# Reshaping a minibinder against a Streptomyces thioesterase

The target is a thioesterase from Streptomyces: MATRRSYWAPLRSRIGDVDSNQHVNFIALATWYDEAVAAFTLDTIGTPVGGSVPDLPPWSYQIQYLGEVTYPGNYEVALTVRSVDTGSVHYELGVFRSGTCLGVADAIGPPGKLRASH

The starting binder has this sequence: ILRLRPDAIVAFVVRDPAGRLRGAAVRPADPRNLEPLDEAAGLYRLRVPVTFPGDDEPVVFESIVVLE

The predicted pose of the binder on its target:
Amino acid sequence: MATRRSYWAPLRSRIGDVDSNQHVNFIALATWYDEAVAAFTLDTIGTPVGGSVPDLPPWSYQIQYLGEVTYPGNYEVALTVRSVDTGSVHYELGVFRSGTCLGVADAIGPPGKLRASH
Amino acid sequence: ILRLRPDAIVAFVVRDPAGRLRGAAVRPADPRNLEPLDEAAGLYRLRVPVTFPGDDEPVVFESIVVLE
């Protein structure tokens, strides 16, 4: 179906992620997507020598809730690089539980090492 | 392009110069946030103004969405 491979990262909700209704708020969800981008970057660029981590989090997210994301829970965050432009990278992200998509996001951030040869 | 359910909530989040995430959430079904692009195809431009601390003017987030 899709010709592009997705990167998958496991993630567990934390009590600090939820509001008074036990729902993961959208700022916390953005930090989950940050973690996925960081993990993807480290996995793609390789292990940093000397312990430095690329500091290239996205500038923005457009997040859509499709279902409830709650505490406690074990989730998976999927990331696909949608496009790489001269000055930015567009990521597509999703959060899943047991194969059900509970949310999606589009993120725009710096390209870091993903600069195209052209 | 985002595919939206009628009662979906969309959040726009930006990272400020201090590295903090800030944002706003809206219901896209509110017609004040939607500009039609192709009503037959269900295509709209979603606009969300967000004013961050220390700024005088809002930043307007825009996205192309498909309403289901």

All structures and effects described here come from computation, and none has been measured in an experiment.

## The binder's first strand and its neighbors

The first mutant, Arg15→Ile + Leu21→Glu, gives a large predicted loss. In the starting design, binder Arg15 forms a salt bridge with target Asp34, lies against Pro57 and Trp59, and hydrogen-bonds to the backbone of Pro58. Binder Leu21 rests on the target's helical Ile27, Ala30 and Thr31. The mutant cannot be placed reliably on the target. Removing a positive charge and adding a negative one near Asp34 is a plausible cause, though the swaps cannot be judged separately. The starting design remains the baseline, the best design so far.

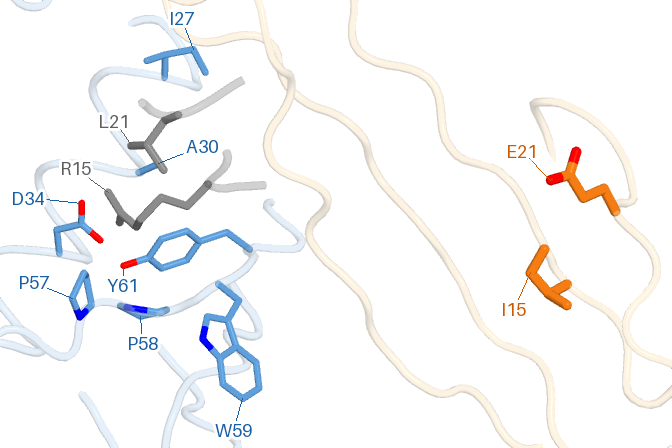
Arg15→Ile + Leu21→Glu is overlaid on the earlier pose, with old side chains in gray, new ones in orange, and target residues including Ile27, Asp34 and Trp59 in blue. Dashes in these pictures mark polar contacts in a single prediction; the text follows the consensus of the predictions, so the two can differ.

Val14→His makes no appreciable difference and is not kept. Both side chains only graze target Trp59 and Ser60. Side chains alternate between the faces of a strand, so binder position 14 points away from the face on which its neighbors Val13 and Arg15 meet the target's helix.

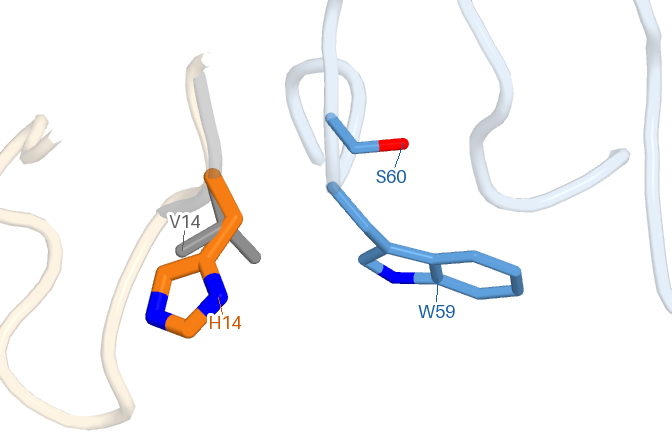
Val14→His is shown beside target Trp59 and Ser60.

With Arg3→Phe + Ala8→Ile, the calculation again shows no clear preference, and the baseline stays. Binder position 3 gives up its backbone hydrogen bond to target Gln64, while binder Leu2 settles against that glutamine. The new Ile8 extends toward target Leu66 but makes only glancing contact. These changes may be unimportant, or they may cancel.

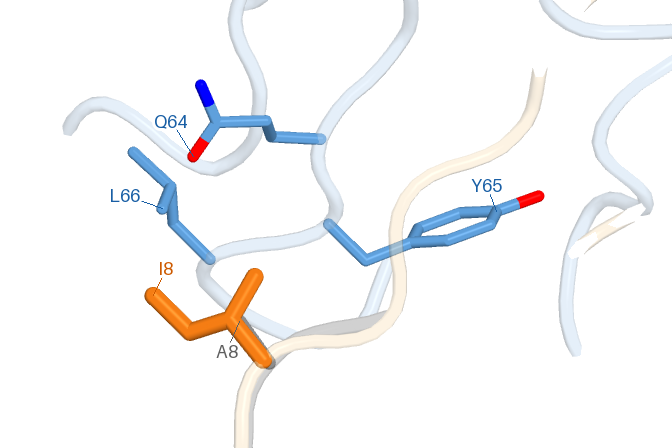
Ala8→Ile is shown with target Gln64, Tyr65 and Leu66.

Phe12→Arg is favored by the calculation and becomes the baseline. The arginine leans on target Gln62 as the phenylalanine does, and binder Leu21 slips off target Thr31, so the contacts do not explain the gain. One possibility is that a flexible, charged side chain suits the polar surface around target Ser60 and Gln62 better than an aromatic ring.

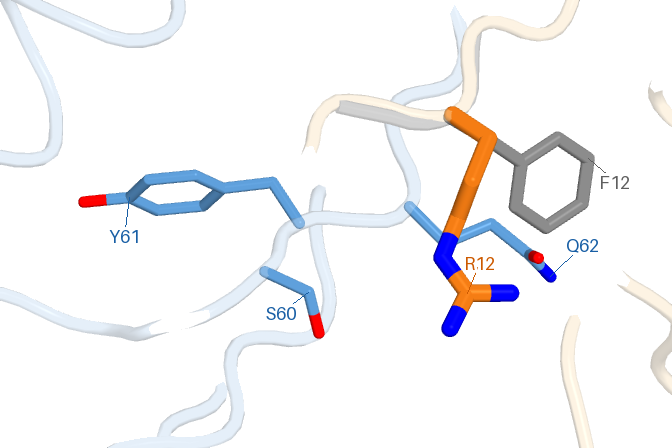
Phe12→Arg appears alongside target Ser60, Tyr61 and Gln62.

## Around target Gln62 and Gln64

Ala8→Met is inferior by the score and is dropped. In this baseline, binder Ala8 sits against target Gln64. Methionine keeps that contact and reaches target Leu66, but the backbone of binder Arg3 loses its hydrogen bond to Gln64. That bond also disappears in the neutral mutant containing Ile8, so it is at most part of the explanation. Touching more of the target does not by itself improve a design.

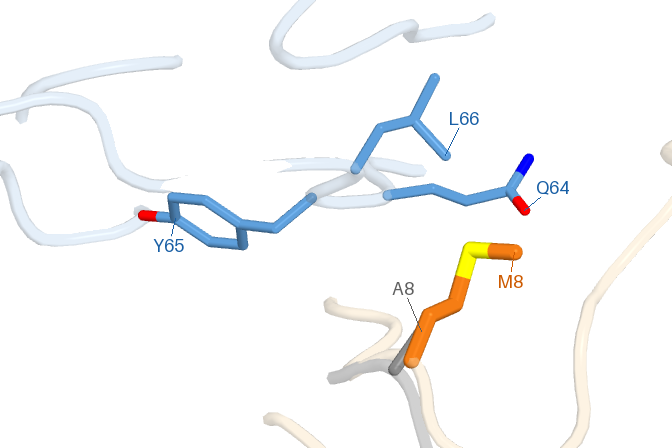
Ala8→Met is drawn next to target Gln64, Tyr65 and Leu66.

Leu2→Gln + Arg5→Asn brings a predicted gain, and both swaps enter the baseline. Where binder Leu2 simply rests on target Gln62, Gln2 hydrogen-bonds to its backbone and side chain and also to target Asp106, fitting closely against both residues. An amide can both donate and accept hydrogen bonds, which suits this polar patch. Binder position 5 keeps its backbone bond to target Gln64. The contacts point to Gln2 as the useful swap, although this mutant alone cannot establish that.

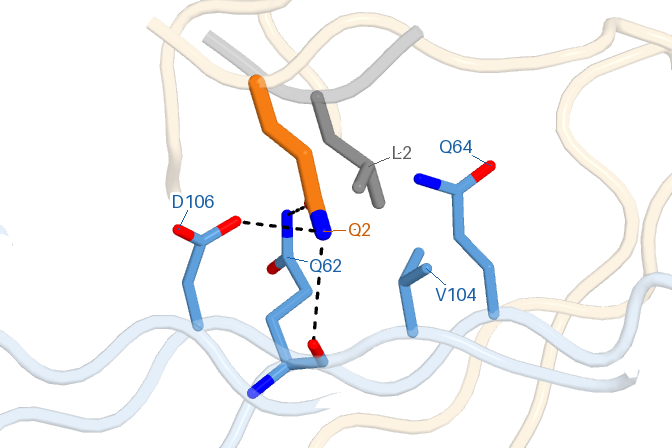
Leu2→Gln is shown among target Gln62, Gln64, Val104 and Asp106.

Ser63→Gly is strongly disfavored by the calculation, so the serine stays. Binder Ser63, on the fifth strand, hydrogen-bonds to target Gln62, and with glycine there the complex has no dependable model. Glycine removes the hydroxyl and also makes a strand more flexible. The loss could therefore reflect the missing bond, a less stable binder sheet, or both.

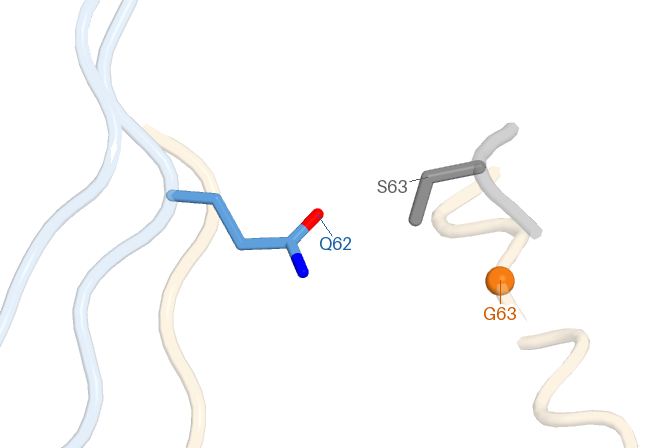
Ser63→Gly is drawn with target Gln62.

Leu4→Gln + Arg15→Val produces a large predicted loss and is discarded. In the baseline, binder Leu4 lies against target Gln64 and binder Arg15 pairs with target Asp34. The mutant's placement is too uncertain for new contacts to be read. Valine has neither the reach nor the charge for a salt bridge, and glutamine makes a hydrophobic loop position polar, so either swap could be responsible.

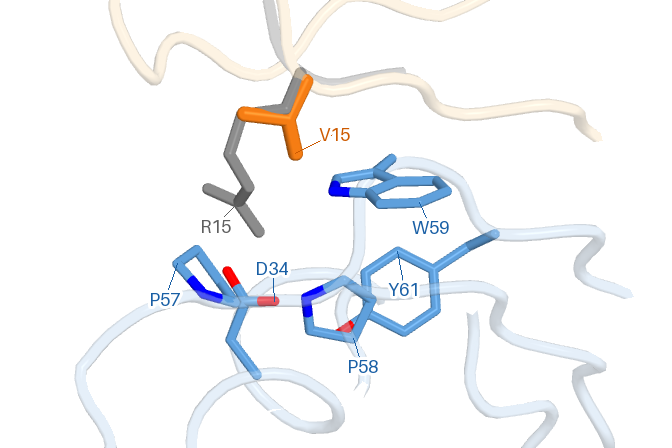
Arg15→Val is shown with target Asp34, Pro57, Pro58, Trp59 and Tyr61.

Asn5→Arg, which restores the starting residue, is superior by the score and is carried forward. The backbone hydrogen bond to target Gln64 persists, and the longer side chain now lies along target Leu66, probably using its hydrocarbon stem. Binder Ala8 and Val10 also close in on Gln64. This baseline differs from the Phe12→Arg design only by Leu2→Gln, so the glutamine can now be credited with a gain of its own. A favored pair of swaps can conceal an unhelpful member.

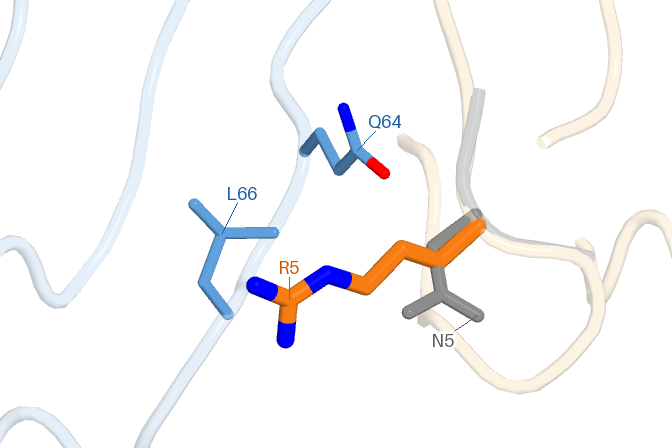
Asn5→Arg appears beside target Gln64 and Leu66.

## The rim of the interface and the binder's fourth strand

Leu4→Ser is far inferior by the score and is not adopted. Binder Leu4 only brushes target Gln64 in this baseline, yet the serine mutant has no convincing docked arrangement. So faint a contact hardly accounts for the result. The leucine may instead help shape the binder's N-terminal loop, positioning Gln2, Arg3 and Arg5 for their hydrogen bonds.

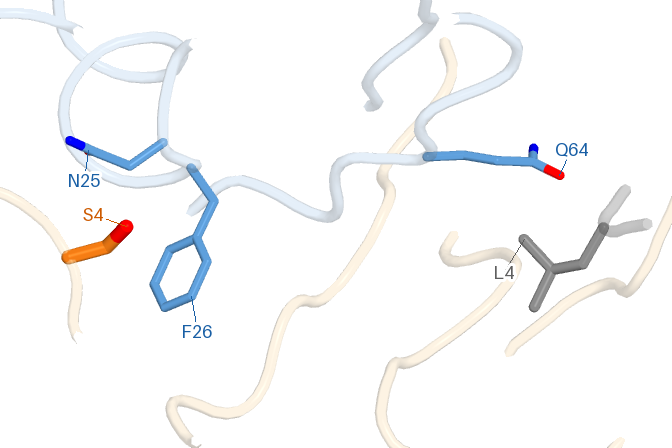
Leu4→Ser is overlaid on the earlier pose, near target Asn25, Phe26 and Gln64.

Gly42→Arg leaves the prediction essentially unchanged, and the baseline keeps its glycine. Neither residue makes a lasting contact with the target from this position on the binder's fourth strand. The added bulk and charge appear to be tolerated, but they have no partner across the interface.

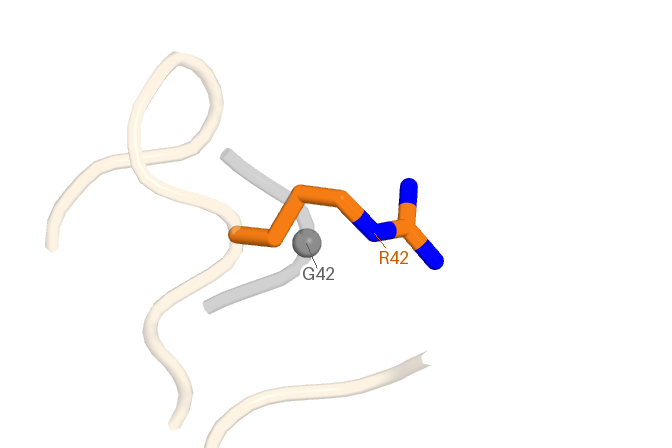
Gly42→Arg is shown with no target residue near enough to draw.

For Leu46→Gln, on the same strand, the result is a large predicted loss, and the swap is set aside. Both side chains only skim target Gln62. Binder Arg12 gains a hydrogen bond to that residue, but binder Val10 loses contact with target Gln64, and binder Val13 with target Ala30. These indirect changes suggest that a hydrophobic residue at position 46 supports the seating of the binder's first strand.

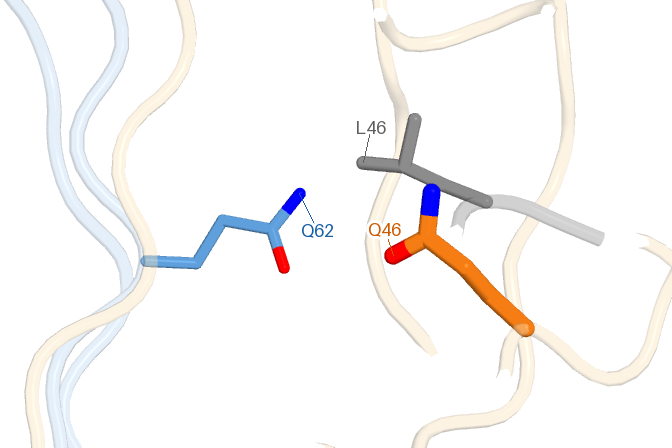
Leu46→Gln is drawn near target Gln62.

The calculation strongly disfavors Leu4→His, leaving the baseline as it is. Locally the histidine looks attractive, since it replaces a faint contact with a close fit and a hydrogen bond to target Gln64. Elsewhere, however, binder Gln2 no longer nestles against target Gln62, nor binder Ile9 against target Tyr65. Together with the serine and glutamine mutants, this suggests that the loop depends on leucine's shape and nonpolar character, for which a new hydrogen bond does not compensate.

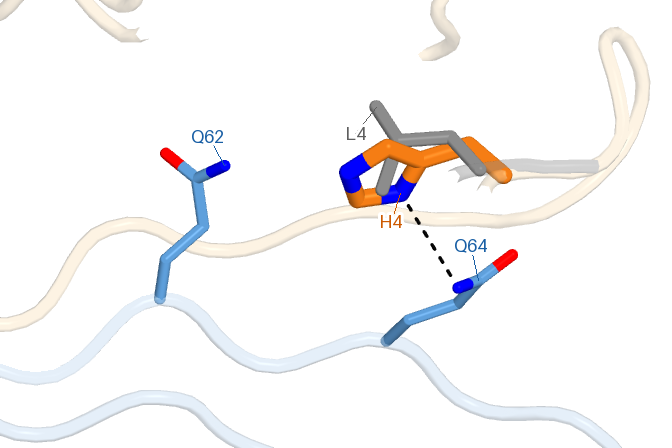
Leu4→His is shown with target Gln62 and Gln64.

Ala29→Ser + Leu46→Phe yields a predicted gain and becomes the baseline. Binder Phe46 makes firm contact with target Gln62, which leucine scarcely reaches, and binder Arg12 acquires a hydrogen bond to target Ser60. Binder position 29 lies in a loop and has no persistent target contact with either side chain. Phenylalanine is the likelier contributor, because it adds reach while staying hydrophobic, but neither swap is tested alone.

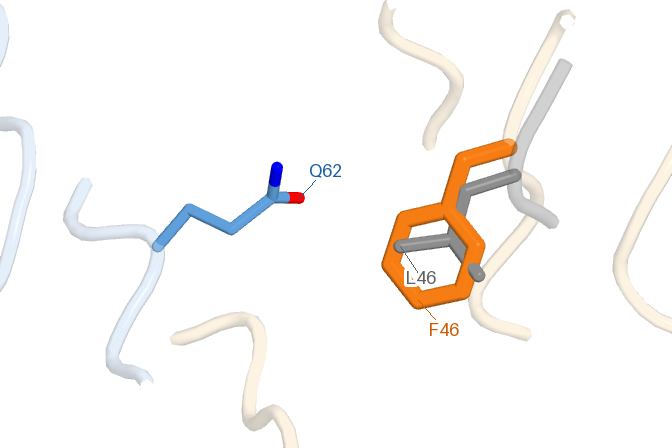
Leu46→Phe appears next to target Gln62.

## The target's acidic sites, Asp34 and Asp106

Gln2→Arg + Arg15→Met is heavily disfavored by the calculation and is not kept. Binder Arg2 forms a salt bridge with target Asp106 but forfeits the glutamine's hydrogen bonds to target Gln62. Binder Met15 still lies against target Pro57 and Trp59 and keeps the backbone pairing with Trp59, yet loses the Asp34 salt bridge and the bond to Pro58. Binder Val13 gains contact with target Ile27. The lost polar interactions seem to outweigh the new contacts, though the cost cannot be divided between the swaps.

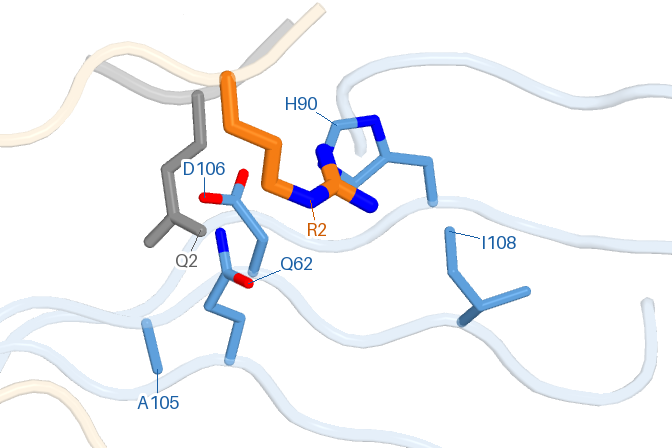
Gln2→Arg is shown among target Gln62, His90, Ala105, Asp106 and Ile108.

Leu21→Lys comes out about level with the baseline, which retains leucine. From the binder's second strand, lysine preserves the contacts with target Ile27 and Ala30, touches and hydrogen-bonds to Thr31, and forms a salt bridge with Asp34. Meanwhile, binder Arg15 loses its close fit against target Trp59. That loss, or the cost of ordering a flexible, well-hydrated side chain, may offset the new bonds.

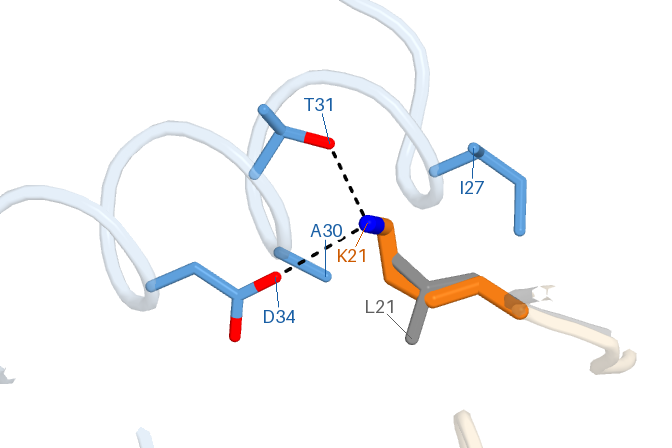
Leu21→Lys is drawn against target Ile27, Ala30, Thr31 and Asp34.

## The target segment from Gln62 to Leu66

Gln2→Leu + Phe46→Leu returns both positions to their starting residues and causes a large predicted loss, so the baseline stands. Binder Leu2 still touches target Gln62 and Asp106, but its side chain cannot form hydrogen bonds. Binder Leu46 falls back from Gln62, and the bond between binder Arg12 and target Ser60 disappears. New contacts from binder Leu4 to target Gln64 and from binder Val13 to target Ile27 do not make up the difference. The result agrees with the earlier gains involving these positions.

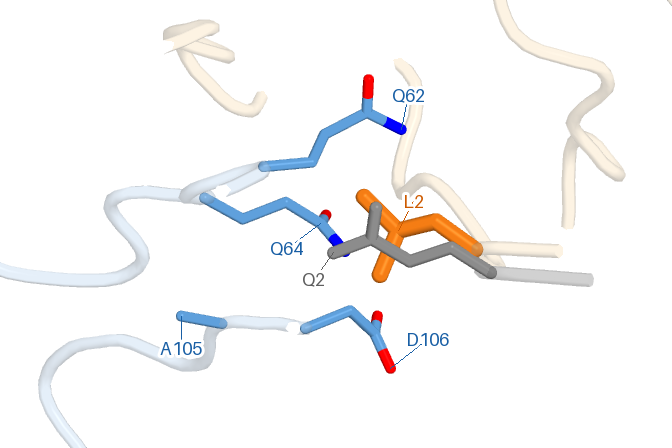
Gln2→Leu appears with target Gln62, Gln64, Ala105 and Asp106.

Arg5→Ile + Ile9→Val is markedly inferior by the score and is rejected. In the baseline, binder Arg5 bonds through its backbone to target Gln64 and lies along Leu66, while binder Ile9 pairs its backbone with target Tyr65 and rests against that residue. The mutant gives no trustworthy arrangement to compare. A branched isoleucine might distort the loop, or the smaller valine might leave a gap, and the pair does not distinguish these possibilities.

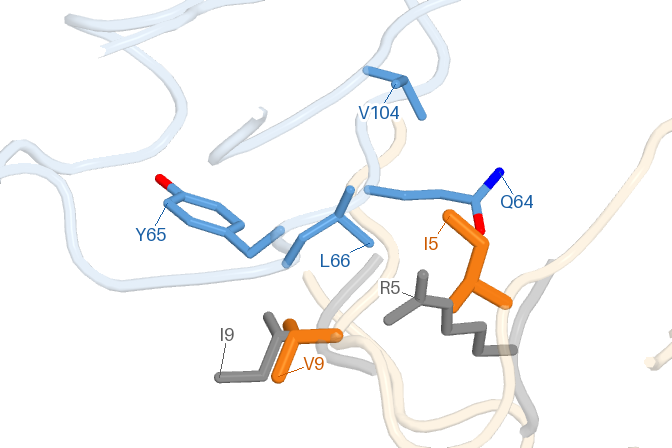
Arg5→Ile + Ile9→Val is shown near target Gln64, Tyr65, Leu66 and Val104.

## The whole interface

The best design carries Leu2→Gln + Phe12→Arg + Ala29→Ser + Leu46→Phe. It is far superior to the start by the score, and its interface is predicted with confidence.

Its sequence is: IQRLRPDAIVARVVRDPAGRLRGAAVRPSDPRNLEPLDEAAGLYRFRVPVTFPGDDEPVVFESIVVLE

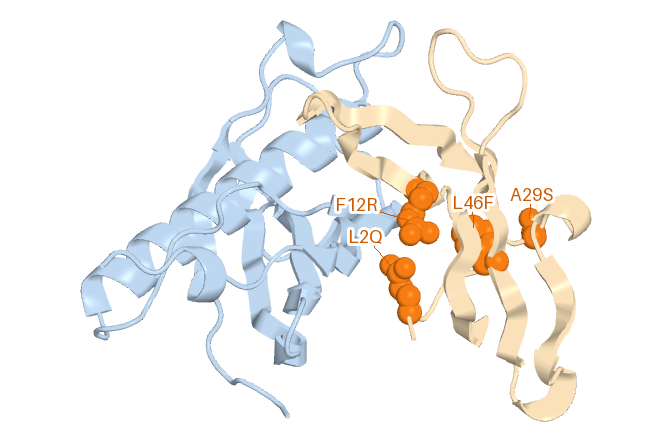
The whole final complex shows the target in pale blue and the binder in pale orange, with side chains that differ from the start as orange spheres.

The predictions favor a binder that pairs along the target's strand, with the backbones of binder Ile9, Ala11, Val13 and Arg15 bonded to target Tyr65, Ile63, Tyr61 and Trp59, respectively. On one face, the aliphatic binder residues Ala11, Val13, Leu21 and Ala25 cover target Phe26, Ile27 and Ala30, and lysine is tolerated at position 21. Binder Arg15 supplies a long, positive side chain for target Asp34. Every mutant lacking it is strongly disfavored, although each also carries another swap.

Around target Gln62, the calculation prefers polar partners, namely glutamine at binder position 2, arginine at 12 and serine at 63. Beside them it favors a hydrophobic residue at binder position 46, which is phenylalanine in the best design. In the binder's N-terminal loop, it prefers leucine at position 4 and arginine at position 5, where the long side chain reaches target Leu66.

The predictions argue against polar replacements at binder positions 4 and 46, glycine at 63 and methionine at 8. They also give little reason to add a hydrogen bond or salt bridge when doing so loosens the contacts already in place.